Student: The target is a flavin reductase from Virgisporangium: MPEQAPPEHTPRRPDWICRDCQEPWPCPTRQAMLLDERRDQPVAVVLYLAGCYQEASTQLTDLGPDAVYDRMFGWLGARSK

The starting antibody Fv, numbered sequentially along each chain, is: VH: EVQLVESGGGLVQPGGSLRLSCAASGFTISSNQMHWVRQAPGKGLEWVASIKADVDYTSYADSVKGRFTISADTSKNTAYLQMNSLRAEDTAVYYCARESKEYDESTRIILIYMDYWGQGTLVTVSS VL: DIQMTQSPSSLSASVGDRVTITCRASQSIFLSLAWYQQKPGKAPKLLIYSASYLQSGVPSRFSGSRSGTDFTLTISSLQPEDFATYYCQQLYDPPVTFGQGTKVEIK

Predicted starting complex, target first:
């Protein structure tokens, strides 16, 4: 096996498909990773998702901005586990 | 019926320019990501560039960045590849291809594939 | 960049043979792999997408499978029209990359 970096679960542009699992991004795995990271770095996680929201709003134009917002942030209220 | 027809190939000197066209019918070109893929004589396939015109998304292979520009004219349902500063290694048959997506609800996976290709147009870069 | 390593580079086979072509990705691409057939002077033709889905109009003797980052195209009983060059392609992330091709020749 070639040396393997951990899966990053980052989005494939311009459709925002998870590169590692092909689910709509943020995929459930990425959401879990970000919820865990939020415990230690809550501002960094929110800023990262805000950048994603800004870019995705220009690319997911079939969705309205409210739908893109819900997609990027709506799962953050789902406390882990 | 979906069809893609490339045109604009020909013989050109190194350092010259050509503009390739990919005329689409049977679908609206801005609704799909479109690709240019080339094949040098006797060689394999090499991706060149992609565009999703409805969102102004473009991407390029490193070998052509700064020299090639992909664009689309939605009123003519046509994608273009502007090739500048051509080199001998750009000699190839250039295909355009359509990317399609299919969402599988049961697995929640988005399936991606290039289902339609044009017949290709030959670009020869030679002194 | 994701490299696609295809093997063999060429093979000779007889009509009726079972033919297997392998493609390995340099990293996980999940199911985002397609197989193409190309005959001389023609555009590539999609055979298999997402590792194992058969494109409409493609004979059922073609099949695809995946084990981790290893992907296989199988032709269960080679026909005269199947002598061609076959390419795998990842669509996981740009740059889109292809295997170097496998030429299937008559023995």

Tutor: Every structure and binding outcome here comes from computation rather than experiment.

Student: In the first round, is heavy Y57W/E99V with light S32K predicted to bind more weakly than the starting design, or more strongly?

Tutor: More weakly, the predictions say. At the start, heavy Y57 in CDR-H2 rests against the target's R13 and P14, heavy E99 forms a salt bridge with its R12, and light S32 hydrogen-bonds to its Q22. The variant has no reliable pose. Valine cannot keep the salt bridge, and the larger residues may crowd their sites, but the effects cannot be separated.

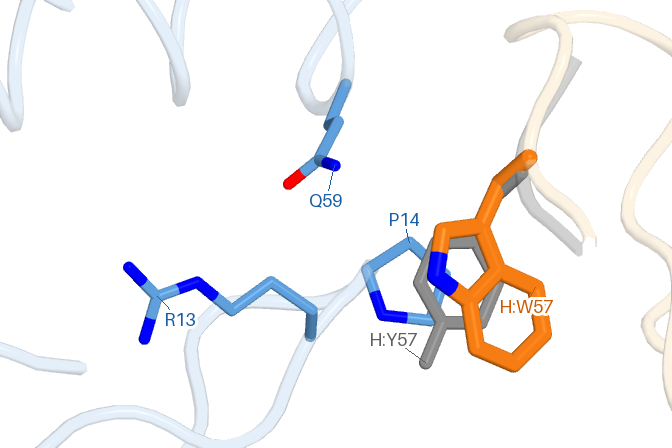
Heavy Y57W laid onto the earlier pose near target R13, P14 and Q59, with the old side chain gray, the new one orange and target residues blue. The close-ups each come from a single predicted structure, whose polar contacts are dashed; only those that persist from model to model count as bonds in the text.

Student: Does heavy D54L with light I29Q/D93E represent an improvement?

Tutor: No, a predicted regression. Heavy D54 only grazes the target's T61, and light I29 makes no lasting contact, but light D93 in CDR-L3 forms a salt bridge with the target's R19. Glutamate keeps the charge while reaching farther, which might disturb that pairing. The variant's placement is uncertain, and any of these mutations could be responsible.

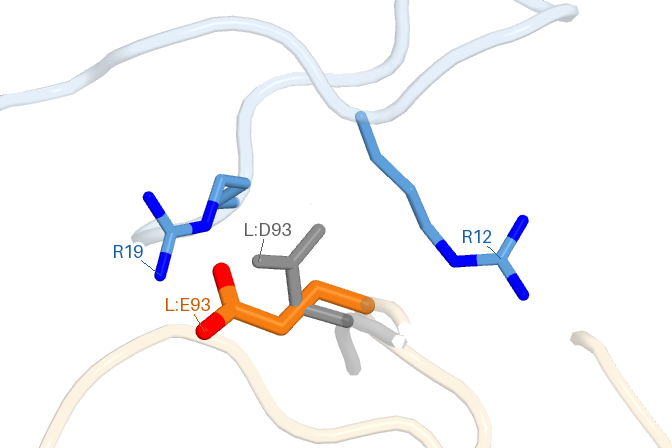
Light D93E laid onto the earlier pose, with target R12 and R19.

Student: Can you tell me if heavy Y57H/I109L/I110P is expected to make a weaker binder?

Tutor: Yes, weaker in the model, with no dependable pose. Besides shrinking the ring at heavy 57, this alters CDR-H3, where I109 lies against the target's Q22 and I110 against its I17 and P24. I110 also hydrogen-bonds to Q22, backbone to backbone. Proline lacks an amide hydrogen and restricts the loop, making it a plausible culprit, though it is not tested alone.

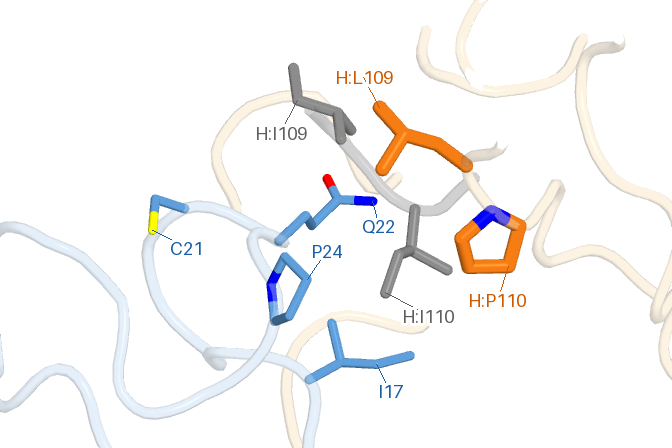
Heavy I110P and I109L laid onto the earlier pose, with target I17, C21, Q22 and P24.

Student: Is light F30L predicted to bind more weakly or more strongly?

Tutor: More weakly, most likely. F30 in CDR-L1 covers the target's D20, C21 and Q22, and with leucine the complex is no longer confidently predicted. A broad, flat ring probably fits this stretch of loop better than a smaller, branched side chain.

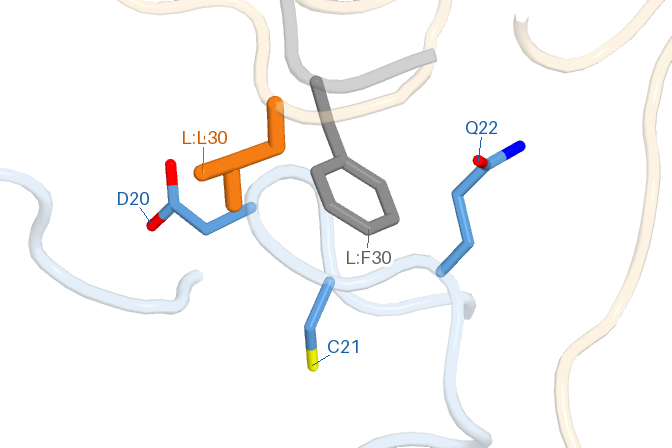
Light F30L with target D20, C21 and Q22.

Student: Is heavy I112M an improvement?

Tutor: No, a computed step backward. I112 in CDR-H3 nestles against the target's R12 and I17, while the methionine variant finds no convincing pose. Both residues are hydrophobic, so isoleucine's compact, branched shape may be what matters.

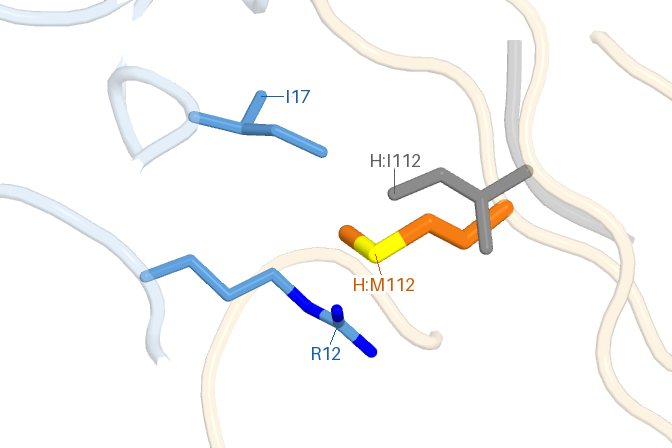
Heavy I112M laid onto the earlier pose, with target R12 and I17.

Student: I wonder whether light L91F weakens the modelled binding.

Tutor: Yes, it is predicted to. L91 in CDR-L3 hydrogen-bonds to the target's R12 through its backbone. Phenylalanine has the same backbone, so that contact alone does not explain why the pose becomes unreliable. The bulkier side chain may shift the loop.

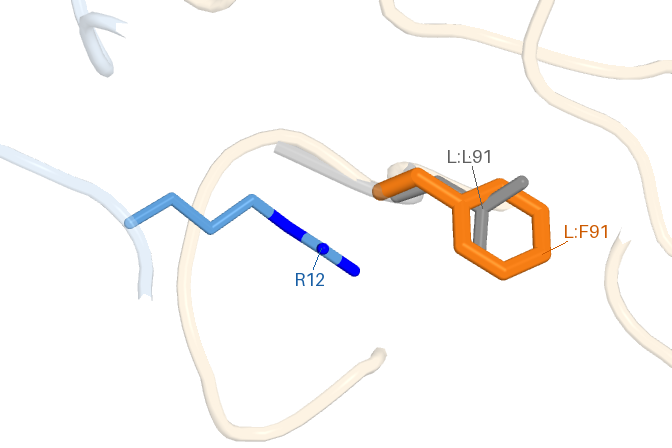
Light L91F laid onto the earlier pose, with target R12.

Student: Is heavy I109N expected to be weaker or stronger?

Tutor: Weaker, by prediction, and without a trustworthy pose. Isoleucine lies along the target's Q22. Asparagine could hydrogen-bond to a glutamine in principle, but it is short and offers little hydrocarbon surface, which may cost that packing.

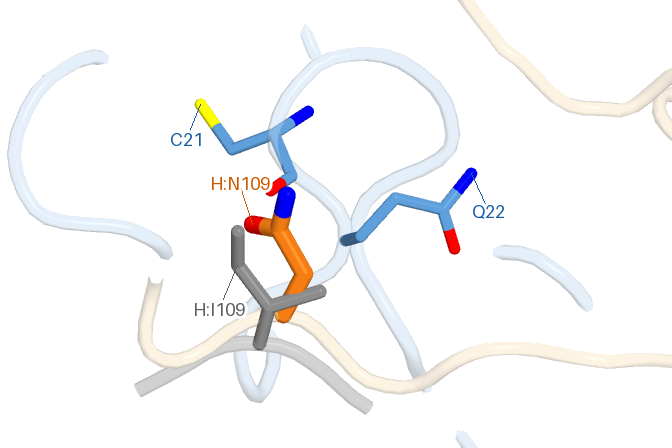
Heavy I109N with target C21 and Q22.

Student: Does heavy I112D improve the computed binding?

Tutor: No, the prediction is a regression, again with uncertain placement. Aspartate might attract the target's R12, but it replaces the nonpolar surface touching both R12 and I17. Together with methionine, this suggests the site needs hydrophobic character and a particular shape. The starting design remains the current lead.

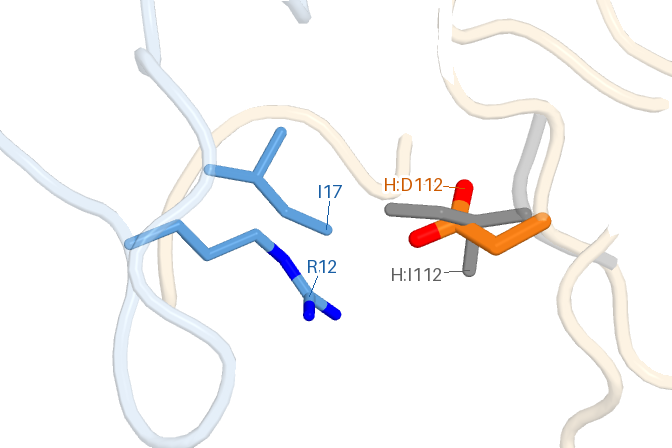
Heavy I112D laid onto the earlier pose, with target R12 and I17.

Student: Is light P94E predicted to make this a weaker binder?

Tutor: Not weaker; far stronger, in fact, by prediction. Neither proline nor glutamate at this CDR-L3 position holds a steady target contact in this round, so the contacts do not explain the gain. Removing proline may relax the loop, and a negative charge may suit the target's nearby arginines. This becomes the current lead.

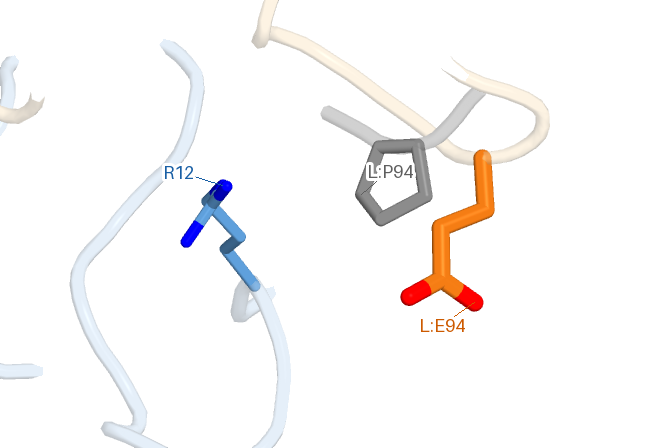
Light P94E with target R12.

Student: Is heavy Q33F/R108I expected to bind more weakly than the current lead, or more strongly?

Tutor: Far more weakly, the model suggests, and no credible pose remains. In the current lead, Q33 in CDR-H1 just brushes the target's R12, R13 and P14, and R108 brushes its E23. Such faint contacts hardly explain the drop. Phenylalanine may crowd the site, or losing a positive charge near E23 may hurt. Both mutations are discarded.

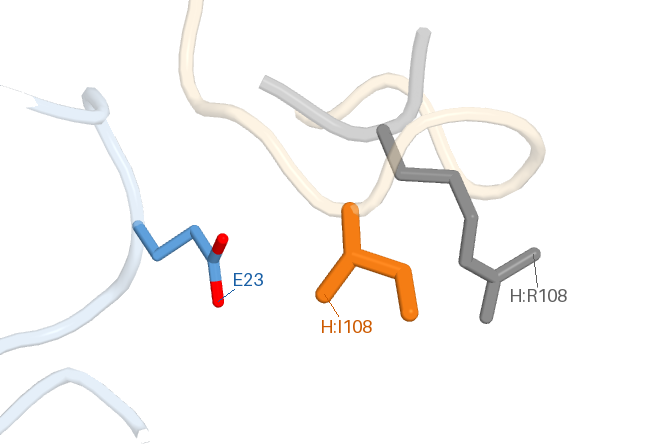
Heavy R108I with target E23.

Student: Does heavy V55T/I109R represent an improvement?

Tutor: Yes, a predicted improvement, and the pair joins the current lead. Threonine keeps valine's contact with the target's Q59 and T61 while adding a hydroxyl. Arginine still lies against the target's Q22, perhaps because its long stem supplies packing that asparagine cannot. Elsewhere, heavy K52 gains a salt bridge with the target's D15 and heavy D56 a hydrogen bond to its T58, while heavy I110 loses one of its bonds to Q22. Neither mutation can take sole credit.

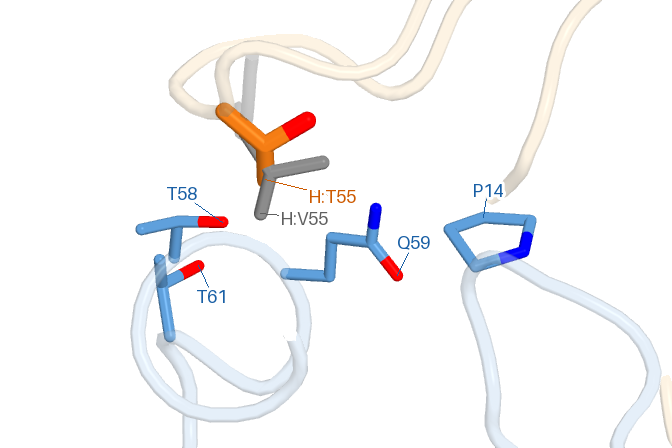
Heavy V55T with target P14, T58, Q59 and T61.

Student: Can you tell me if heavy D54N/Y103R with light P95K weakens the predicted binding?

Tutor: Not weaker; it is computed to be stronger, and all are carried forward. Heavy N54 grazes the target's T61 as aspartate does, heavy R103 newly brushes its P24, and light 95 has no stable contact either way. The benefit may be indirect: heavy R109 and light S50 gain hydrogen bonds to the target's Q22, and the backbone of light D93 gains one to R12, although light Y92 loses a backbone bond to R19.

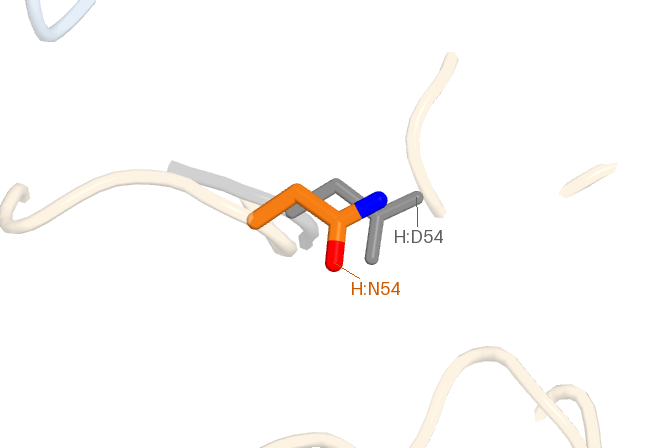
Heavy D54N, with no target residue close enough to be drawn.

Student: Would light L91K be weaker or stronger in the model?

Tutor: Far weaker, the predictions indicate. With leucine, the backbone bonds to the target's R12; with lysine, the complex cannot be placed reliably. A positive charge near that arginine may be repelled. Since phenylalanine also loses ground, leucine's size and neutrality may both help position the backbone.

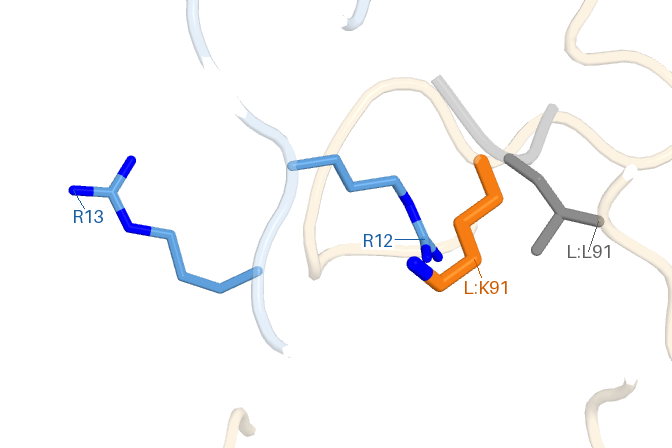
Light L91K laid onto the earlier pose, with target R12 and R13.

Student: Is heavy K52N with light F30Y an improvement?

Tutor: No, a modelled regression. Asparagine at heavy 52 still touches the target's P14 but gives up lysine's salt bridge with D15 and hydrogen bond to the Q59 backbone. Tyrosine covers the target's D20, C21 and Q22 as phenylalanine does. Heavy N54 gains a bond to T61, and light S50 loses its bond to Q22. Losing lysine's reach and charge seems the likelier cause, though tyrosine may contribute.

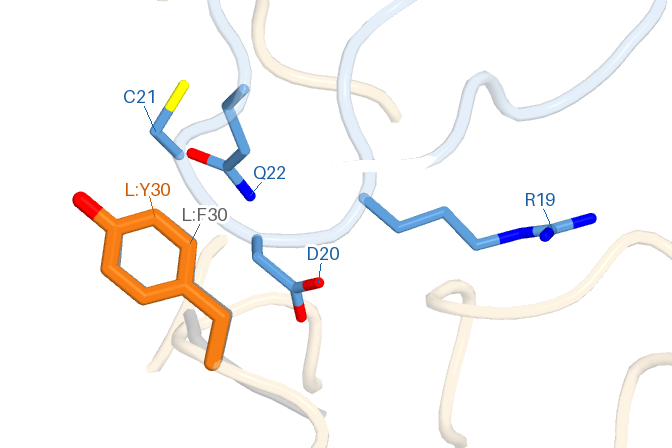
Light F30Y with target R19, D20, C21 and Q22.

Student: I wonder whether heavy T55V/R109I with light E94D is expected to give a weaker binder.

Tutor: Yes, weaker by prediction. In the current lead, light E94 now lies against the target's R12 and R13, hydrogen-bonds to the R13 backbone and forms a salt bridge with R19. The shorter aspartate only skims them. The heavy reversions keep their packing, but R109's hydrogen bond to the target's Q22 disappears. Heavy K52 and Y57 lose contact with Q59, and light S50 loses its bond to Q22, while heavy I110 regains one there. Reach probably matters, though these mutations are not separated.

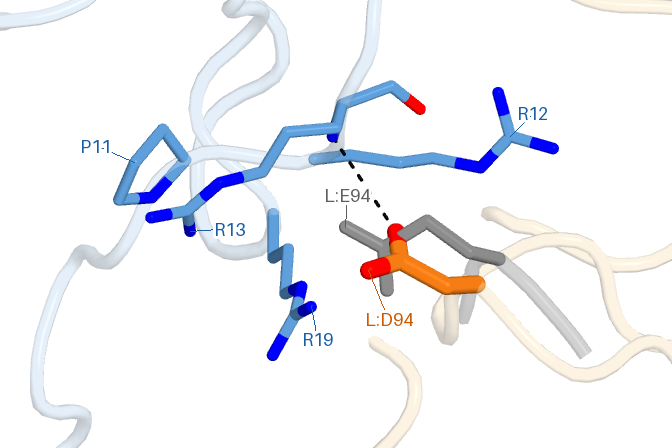
Light E94D with target P11, R12, R13 and R19.

Student: Which design comes out best?

Tutor: The one carrying heavy D54N/V55T/Y103R/I109R and light P94E/P95K, with a confidently modelled interface and far better predicted binding than the start: VH: EVQLVESGGGLVQPGGSLRLSCAASGFTISSNQMHWVRQAPGKGLEWVASIKANTDYTSYADSVKGRFTISADTSKNTAYLQMNSLRAEDTAVYYCARESKERDESTRRILIYMDYWGQGTLVTVSS VL: DIQMTQSPSSLSASVGDRVTITCRASQSIFLSLAWYQQKPGKAPKLLIYSASYLQSGVPSRFSGSRSGTDFTLTISSLQPEDFATYYCQQLYDEKVTFGQGTKVEIK

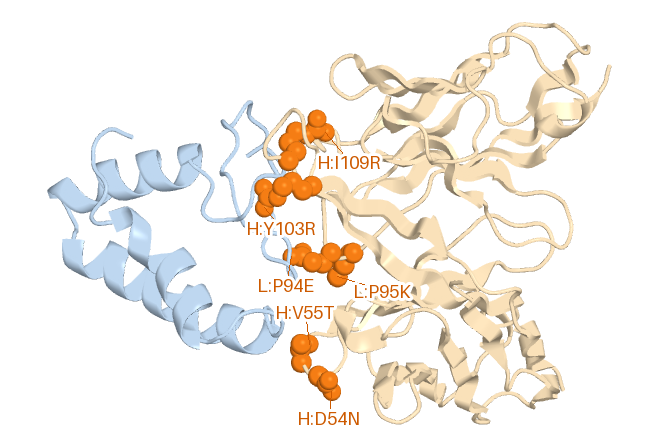
The final complex, with the target pale blue, the binder pale orange and side chains that differ from the start as orange spheres.

Student: So what does this target want from a binder?

Tutor: The predictions favor charges matched to its loop residues. Heavy E99 and light D93 and E94 meet the target's R12 and R19, while heavy K52, K101 and R108 meet its D15 and E23. Glutamate at light 94 is the only gain traced to a single mutation. The target's Q22 draws hydrogen bonds from heavy R109, the heavy I110 backbone, and light S32 and S50.

Around these, the models favor aromatic rings at light 30 and 92 over the target's R19 to Q22 stretch and at heavy 57 against its R13 and P14, isoleucines at heavy 110 and 112 against its I17, and leucine at light 91. They disfavor extra bulk or positive charge at light 91, methionine or aspartate at heavy 112, leucine at light 30 and asparagine at heavy 109. Shortening heavy K52 or light E94 and putting proline at heavy 110 also look unfavorable, though that evidence comes only from combined mutations.